User: The target is the OsmC family peroxiredoxin from Mycetocola reblochoni.

Target sequence: MPVTSEATARWSGTLTGGDGEVALASTPGLTLPVTWASRSEGTGQTSTPEELLGAAHAACFSMAFAKVLGDEGTPPETIQATAAVTFSQGTGITGSHLLVSATVPGLTSERFAELAEQAKQNCPVSVALAGVTVTLEASLA

Starting nanobody, numbered sequentially along the chain: QVQLVESGGGLVQAGGSLRLSCAASGFDFRLFSMAWYRQAPGKEREWVAAIRAVYGTTKYADSVKGRFTISRDNAKNTVYLQMNSLKPEDTAVYYCYVNDFEQYWGQGTQVTVSA

Co-folded model of the target and the binder:
Amino acid sequence: MPVTSEATARWSGTLTGGDGEVALASTPGLTLPVTWASRSEGTGQTSTPEELLGAAHAACFSMAFAKVLGDEGTPPETIQATAAVTFSQGTGITGSHLLVSATVPGLTSERFAELAEQAKQNCPVSVALAGVTVTLEASLA
Amino acid sequence: QVQLVESGGGLVQAGGSLRLSCAASGFDFRLFSMAWYRQAPGKEREWVAAIRAVYGTTKYADSVKGRFTISRDNAKNTVYLQMNSLKPEDTAVYYCYVNDFEQYWGQGTQVTVSA
């Protein structure tokens, strides 16, 4: 059975003079403001579509990595991931860089690096981002 | 547990400079954006500056842009706020902040700018 998840955005006004907000159906009471200035110029204190995509990418990677580590017989104690998604006005979304730290008892640094790369390649969000440069820096803590 | 410890505050004359430091522990500092907020007497806490984790990108409130510089040193788990051309309106308690799935604040350091 497929699972569908929903998010809604509402925008008011012009692109440059207006603002918007985003809600996630499963997280009542949470509203994330968005503006063009934050997206295009890095000004202001609102979220951006790229930050939302980064949240999705980091979450997806963490789940994929947890599965890969569990299948290896070395389940993680923790995985922390940050995804930096770059927007270039005139070009679009150009990249997603995953910065990852994990605590995995019993795993060598060499095997950790192999499994992290496998998780990056197989993560469904990475697959959906096939047209964008996806990079990874992972550290065994 | 997450700890943030600010230092470097003090009394300075208008036009002067101060450098604030925030020593962080209890989390993987490299992965998190850091920020400074401030709260003047009788006012709500307001955002001042932020620095991102991955590329070190900085953002500033309009009131401090061009005068304040946020930076980080991942080797020392420390974030800094260099404050130049200080004005009496910059007088406030300055707080270091991180969102590590919960909001964490330092104890604050007092900055007082005399006319």

Expert: All structures and changes in binding described here are predicted, not measured.

User: What does L31V do? In the binder's CDR1, Leu31 rests against target Gln80, Leu99, Val100 and Ser101, and its backbone hydrogen-bonds to Thr82.

Expert: Predicted binding is weaker, so the starting design remains the incumbent. No reliable binding arrangement emerges; valine's branching near the backbone may fit poorly here.

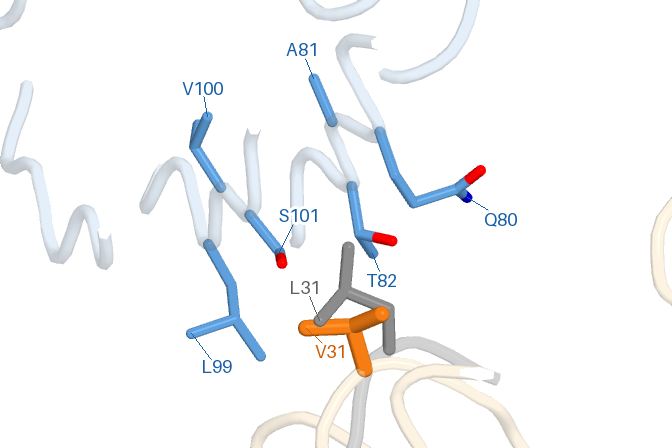
L31V beside target Gln80, Thr82 and Leu99, with the old side chain gray, the new one orange and target residues blue. Here and below, any dashes link polar atoms that lie close in one sampled model; only those that persist from model to model count as bonds in the text.

User: And R30F? Binder Arg30 only grazes target Leu99, Val100, Ser101, Glu137 and Ser139.

Expert: The calculation disfavors it and cannot place the binder with confidence. This partly polar patch may suit flexible, charged arginine better than an aromatic ring.

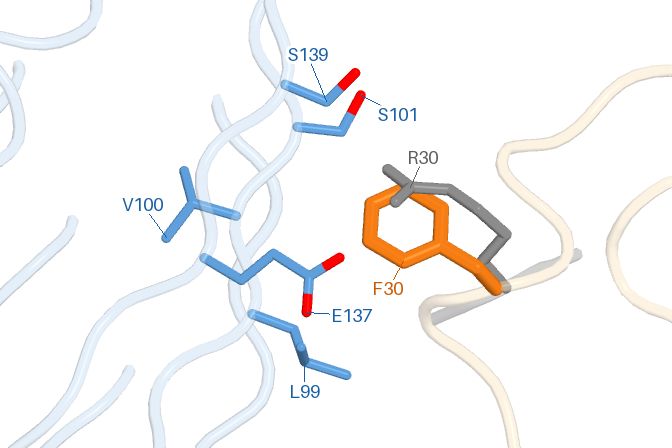
R30F near target Val100, Glu137 and Ser139.

User: What about R52S with Y55F, in CDR2? Arg52 has no lasting target contact, while Tyr55 leans on target Ala84.

Expert: The pair is predicted to be deleterious. Its contacts are uncertain, and losing arginine cannot be separated from losing the tyrosine hydroxyl.

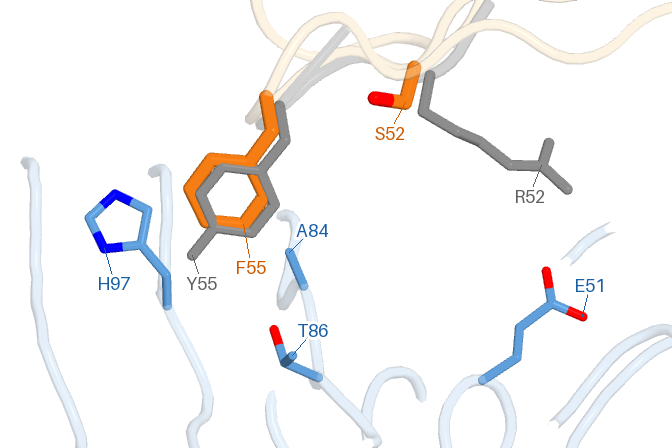
R52S and Y55F with target Glu51, Ala84, Thr86 and His97.

User: How does Y55I fare alone, at that same Ala84 contact?

Expert: It is disfavored, with no dependable model of the complex. A flat ring may lie against this target strand better than branched isoleucine.

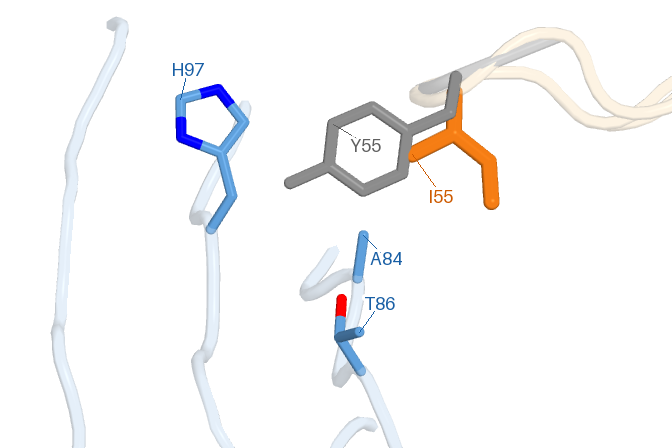
Y55I beside target Ala84, Thr86 and His97.

User: Suppose D28I accompanies Y55I. Asp28, in CDR1, touches target Ser101 and hydrogen-bonds to it.

Expert: Predicted binding is far weaker than the incumbent's, and the binder's placement is unclear. The drop exceeds that of Y55I alone, suggesting an added cost for a nonpolar side chain facing the serine.

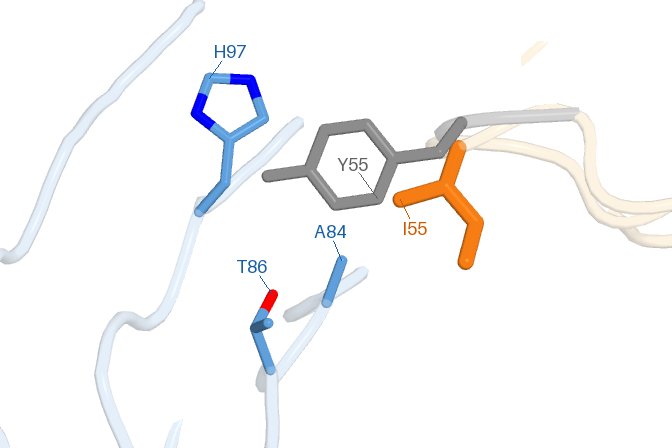
This design's Y55I mutation near target Ala84, Thr86 and His97.

User: Val54, in CDR2, nestles against target Ala84, His97 and Leu99. What happens with V54I?

Expert: This mutation is predicted to be deleterious. There are no trustworthy contacts to inspect, but the site may lack room for even one more carbon.

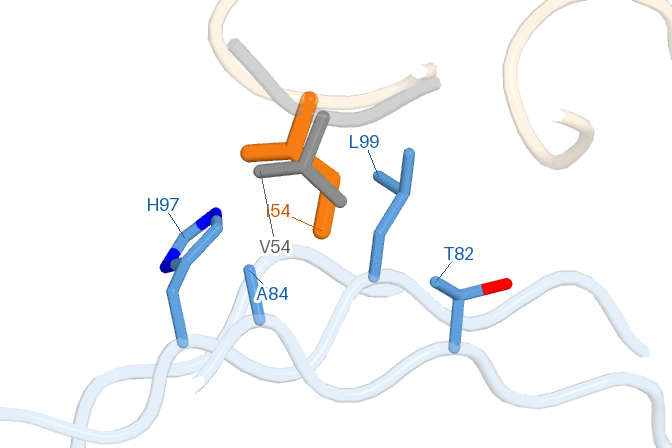
V54I among target Thr82, Ala84, His97 and Leu99.

User: What about L31G, removing the side chain that meets target Gln80 and Leu99 through Ser101?

Expert: It is predicted to be roughly neutral, and the incumbent stays. Gly31 loses the packing but keeps the backbone hydrogen bond to target Thr82, which may matter more. Valine's problem is therefore plausibly shape rather than lost contact.

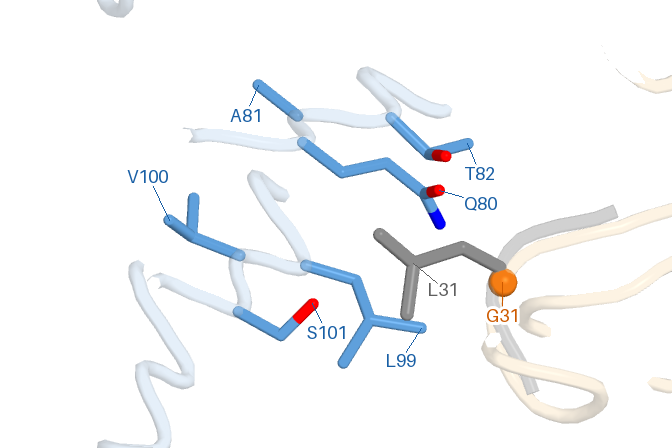
L31G beside target Gln80, Thr82 and Leu99.

User: And L31Y at that position, together with D100A? Binder Asp100, in CDR3, brushes target Gln80.

Expert: Predicted binding is about the same, so neither mutation is adopted. Tyr31 keeps the backbone bond to target Thr82 and lies against Leu99, Val100 and Ser101. Binder Ala100 makes no persistent contact, while Tyr55 gains one with target His97. Position 31 seems to tolerate very different sizes, though the two mutations could offset each other.

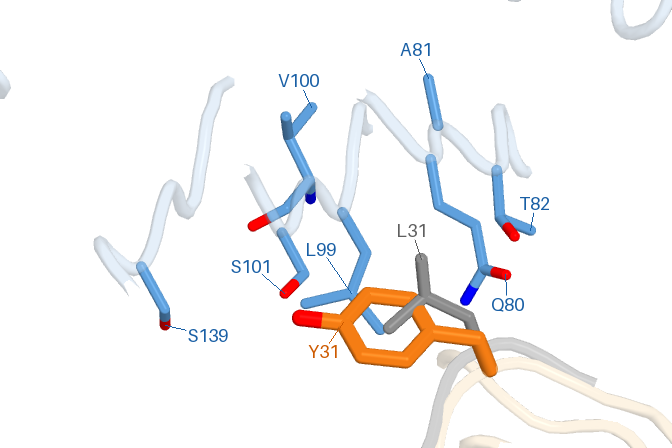
L31Y with target Thr82, Leu99, Val100 and Ser101.

User: What of V54L with F101L? Val54 meets target Ala84, His97 and Leu99, whereas CDR3's Phe101 has no steady partner on the target.

Expert: The calculation strongly disfavors this design and finds no convincing complex. Leucine may crowd the valine site, but F101L could also contribute.

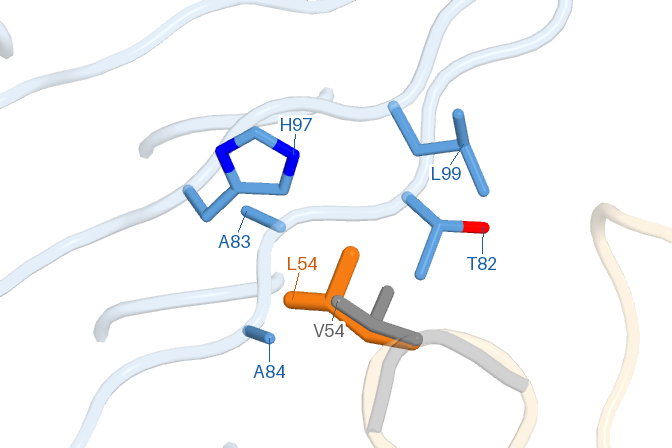
V54L, overlaid on the incumbent's pose, near target Ala84, His97 and Leu99.

User: How about V54T with Y55S, changing both binder residues that touch target Ala84?

Expert: Predicted binding is much weaker, with no reliable geometry. Threonine keeps valine's shape but adds polarity, and serine removes the ring. Either could undermine nonpolar packing on these strands.

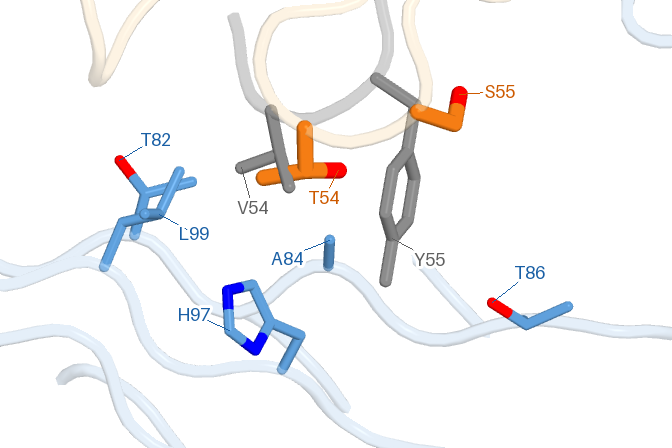
V54T and Y55S beside target Ala84, His97 and Leu99.

User: What do D28E and K59H do together? Asp28 hydrogen-bonds to target Ser101, and Lys59, in CDR2, rests on target loop residue Gly42.

Expert: They are favored by the calculation, and this design becomes the incumbent. His59 hydrogen-bonds to the backbone of target Gly42 and contacts both it and Thr43. Glu28 still touches target Ser101, without the hydrogen bond, while binder Arg30 gains a bond to the backbone of target Val100. The new backbone bonds may explain the gain, but neither mutation can be credited alone.

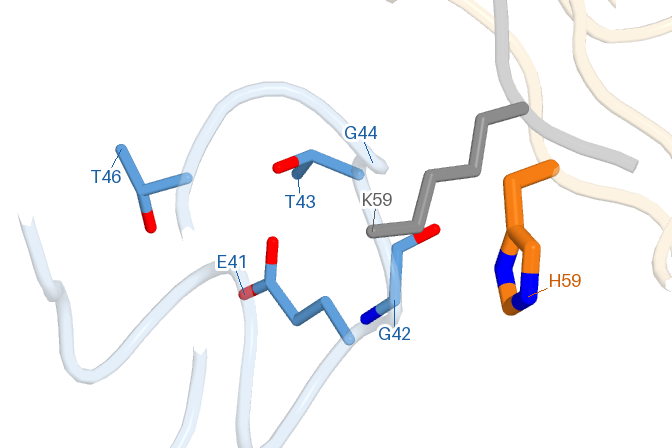
K59H beside target Glu41, Gly42 and Thr43.

User: In this incumbent, Arg52 just skims target Gly44. What does R52L do?

Expert: Predicted binding is weaker, so arginine stays. Leu52 has no sustained target contact, and so small a change in contacts does not readily explain the result.

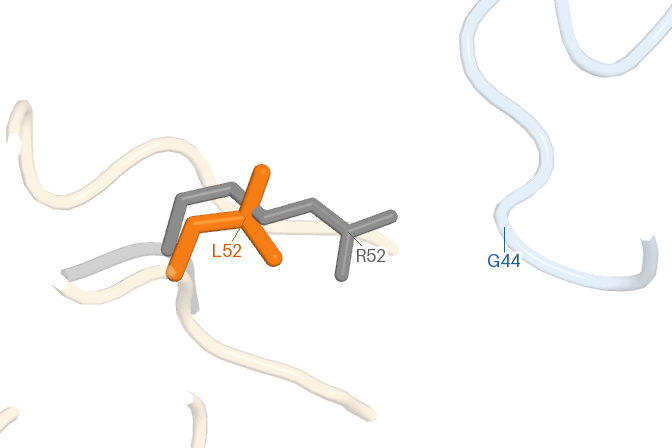
R52L with target Gly44.

User: And R30K with V54F? Binder Arg30 now hydrogen-bonds to target Ser139 and the Val100 backbone, while Val54 still meets target Ala84, His97 and Leu99.

Expert: The combination is predicted to be strongly deleterious, leaving the binder's position unresolved. Lysine may not reproduce arginine's bonds, and phenylalanine may overfill the valine site. Their shares are unknown.

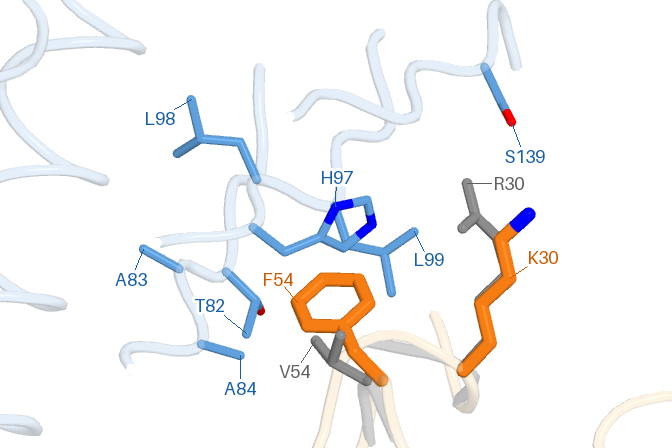
R30K and V54F, overlaid on the incumbent's pose, with target Ala84, His97, Leu99 and Ser139.

User: What about F32H? Phe32, in CDR1, makes only glancing contact with target Gln80.

Expert: Predicted binding is stronger, making this the incumbent. His32 hydrogen-bonds to Gln80, probably helping because its ring offers the glutamine amide a polar partner that phenylalanine lacks.

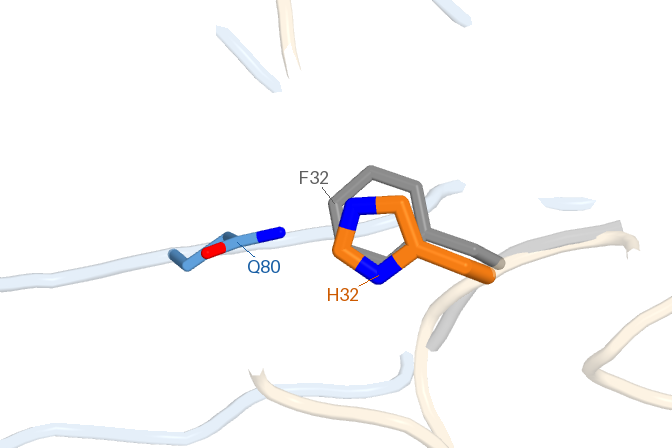
F32H beside target Gln80.

User: What happens with H32F plus D100A? His32 holds that bond to target Gln80, which binder Asp100 only brushes.

Expert: The pair is predicted to be beneficial and is carried forward. Phe32 again only grazes Gln80, Ala100 has no stable contact, and binder Arg30 gains packing against target Leu99. Since H32F is a reversion, D100A alone separates this design from the earlier D28E and K59H incumbent, so it accounts for the gain over that design. Removing a poorly paired charge may help, though the contacts do not establish why.

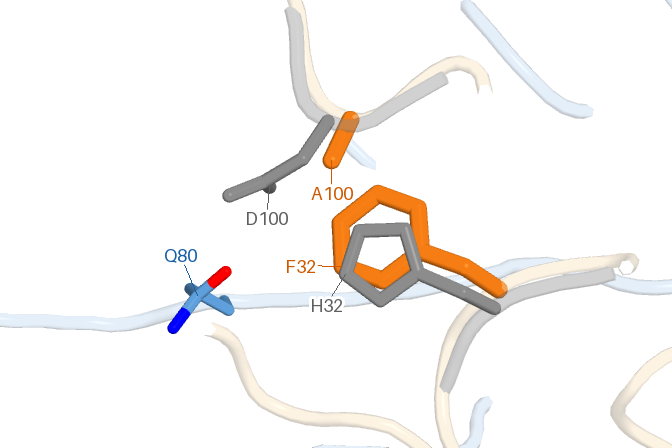
H32F and D100A with target Gln80.

User: Which design is best overall, and what does this target want from a binder?

Expert: The incumbent, carrying D28E, K59H and D100A, is best. Its predicted binding is far stronger than the starting design's, with moderate confidence in the modelled interface.

Its sequence is: QVQLVESGGGLVQAGGSLRLSCAASGFEFRLFSMAWYRQAPGKEREWVAAIRAVYGTTHYADSVKGRFTISRDNAKNTVYLQMNSLKPEDTAVYYCYVNAFEQYWGQGTQVTVSA

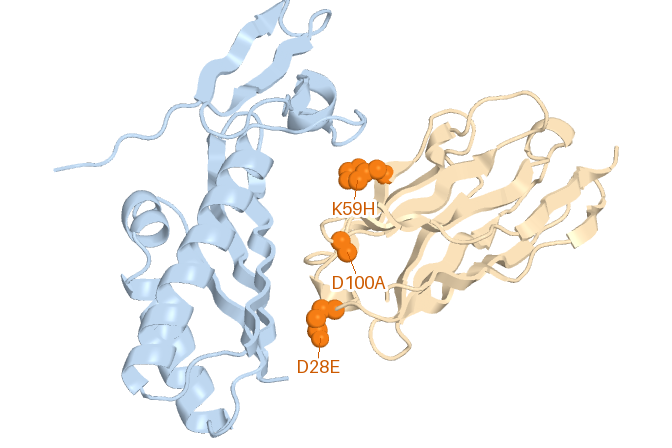
The whole final complex, with the target pale blue, the binder pale orange and side chains that differ from the start as orange spheres.

The predictions favor a binder that combines hydrogen bonds with compact packing on the target's strands. In CDR1, they favor an acidic residue at 28, where the final glutamate hydrogen-bonds to target Ser101, and arginine at 30, bonding to target Ser139 and the Val100 backbone. Position 31 bonds to target Thr82 through its backbone and tolerates glycine, but not valine. Histidine at 32 is favored alongside binder Asp100 but is untested with Ala100, which is itself favored in the final background.

In CDR2, the predictions favor small, nonpolar Val54 against target Ala84, His97 and Leu99, with Tyr55 alongside. His59, introduced together with Glu28, engages the target loop at Gly42, while framework Trp47, never varied, rests on target Gln45.

The calculation disfavors hydrophobic replacements at binder positions 28, 30 and 52, as well as every design tried that enlarges Val54, makes it polar or replaces Tyr55, although several of these changes appear only in pairs.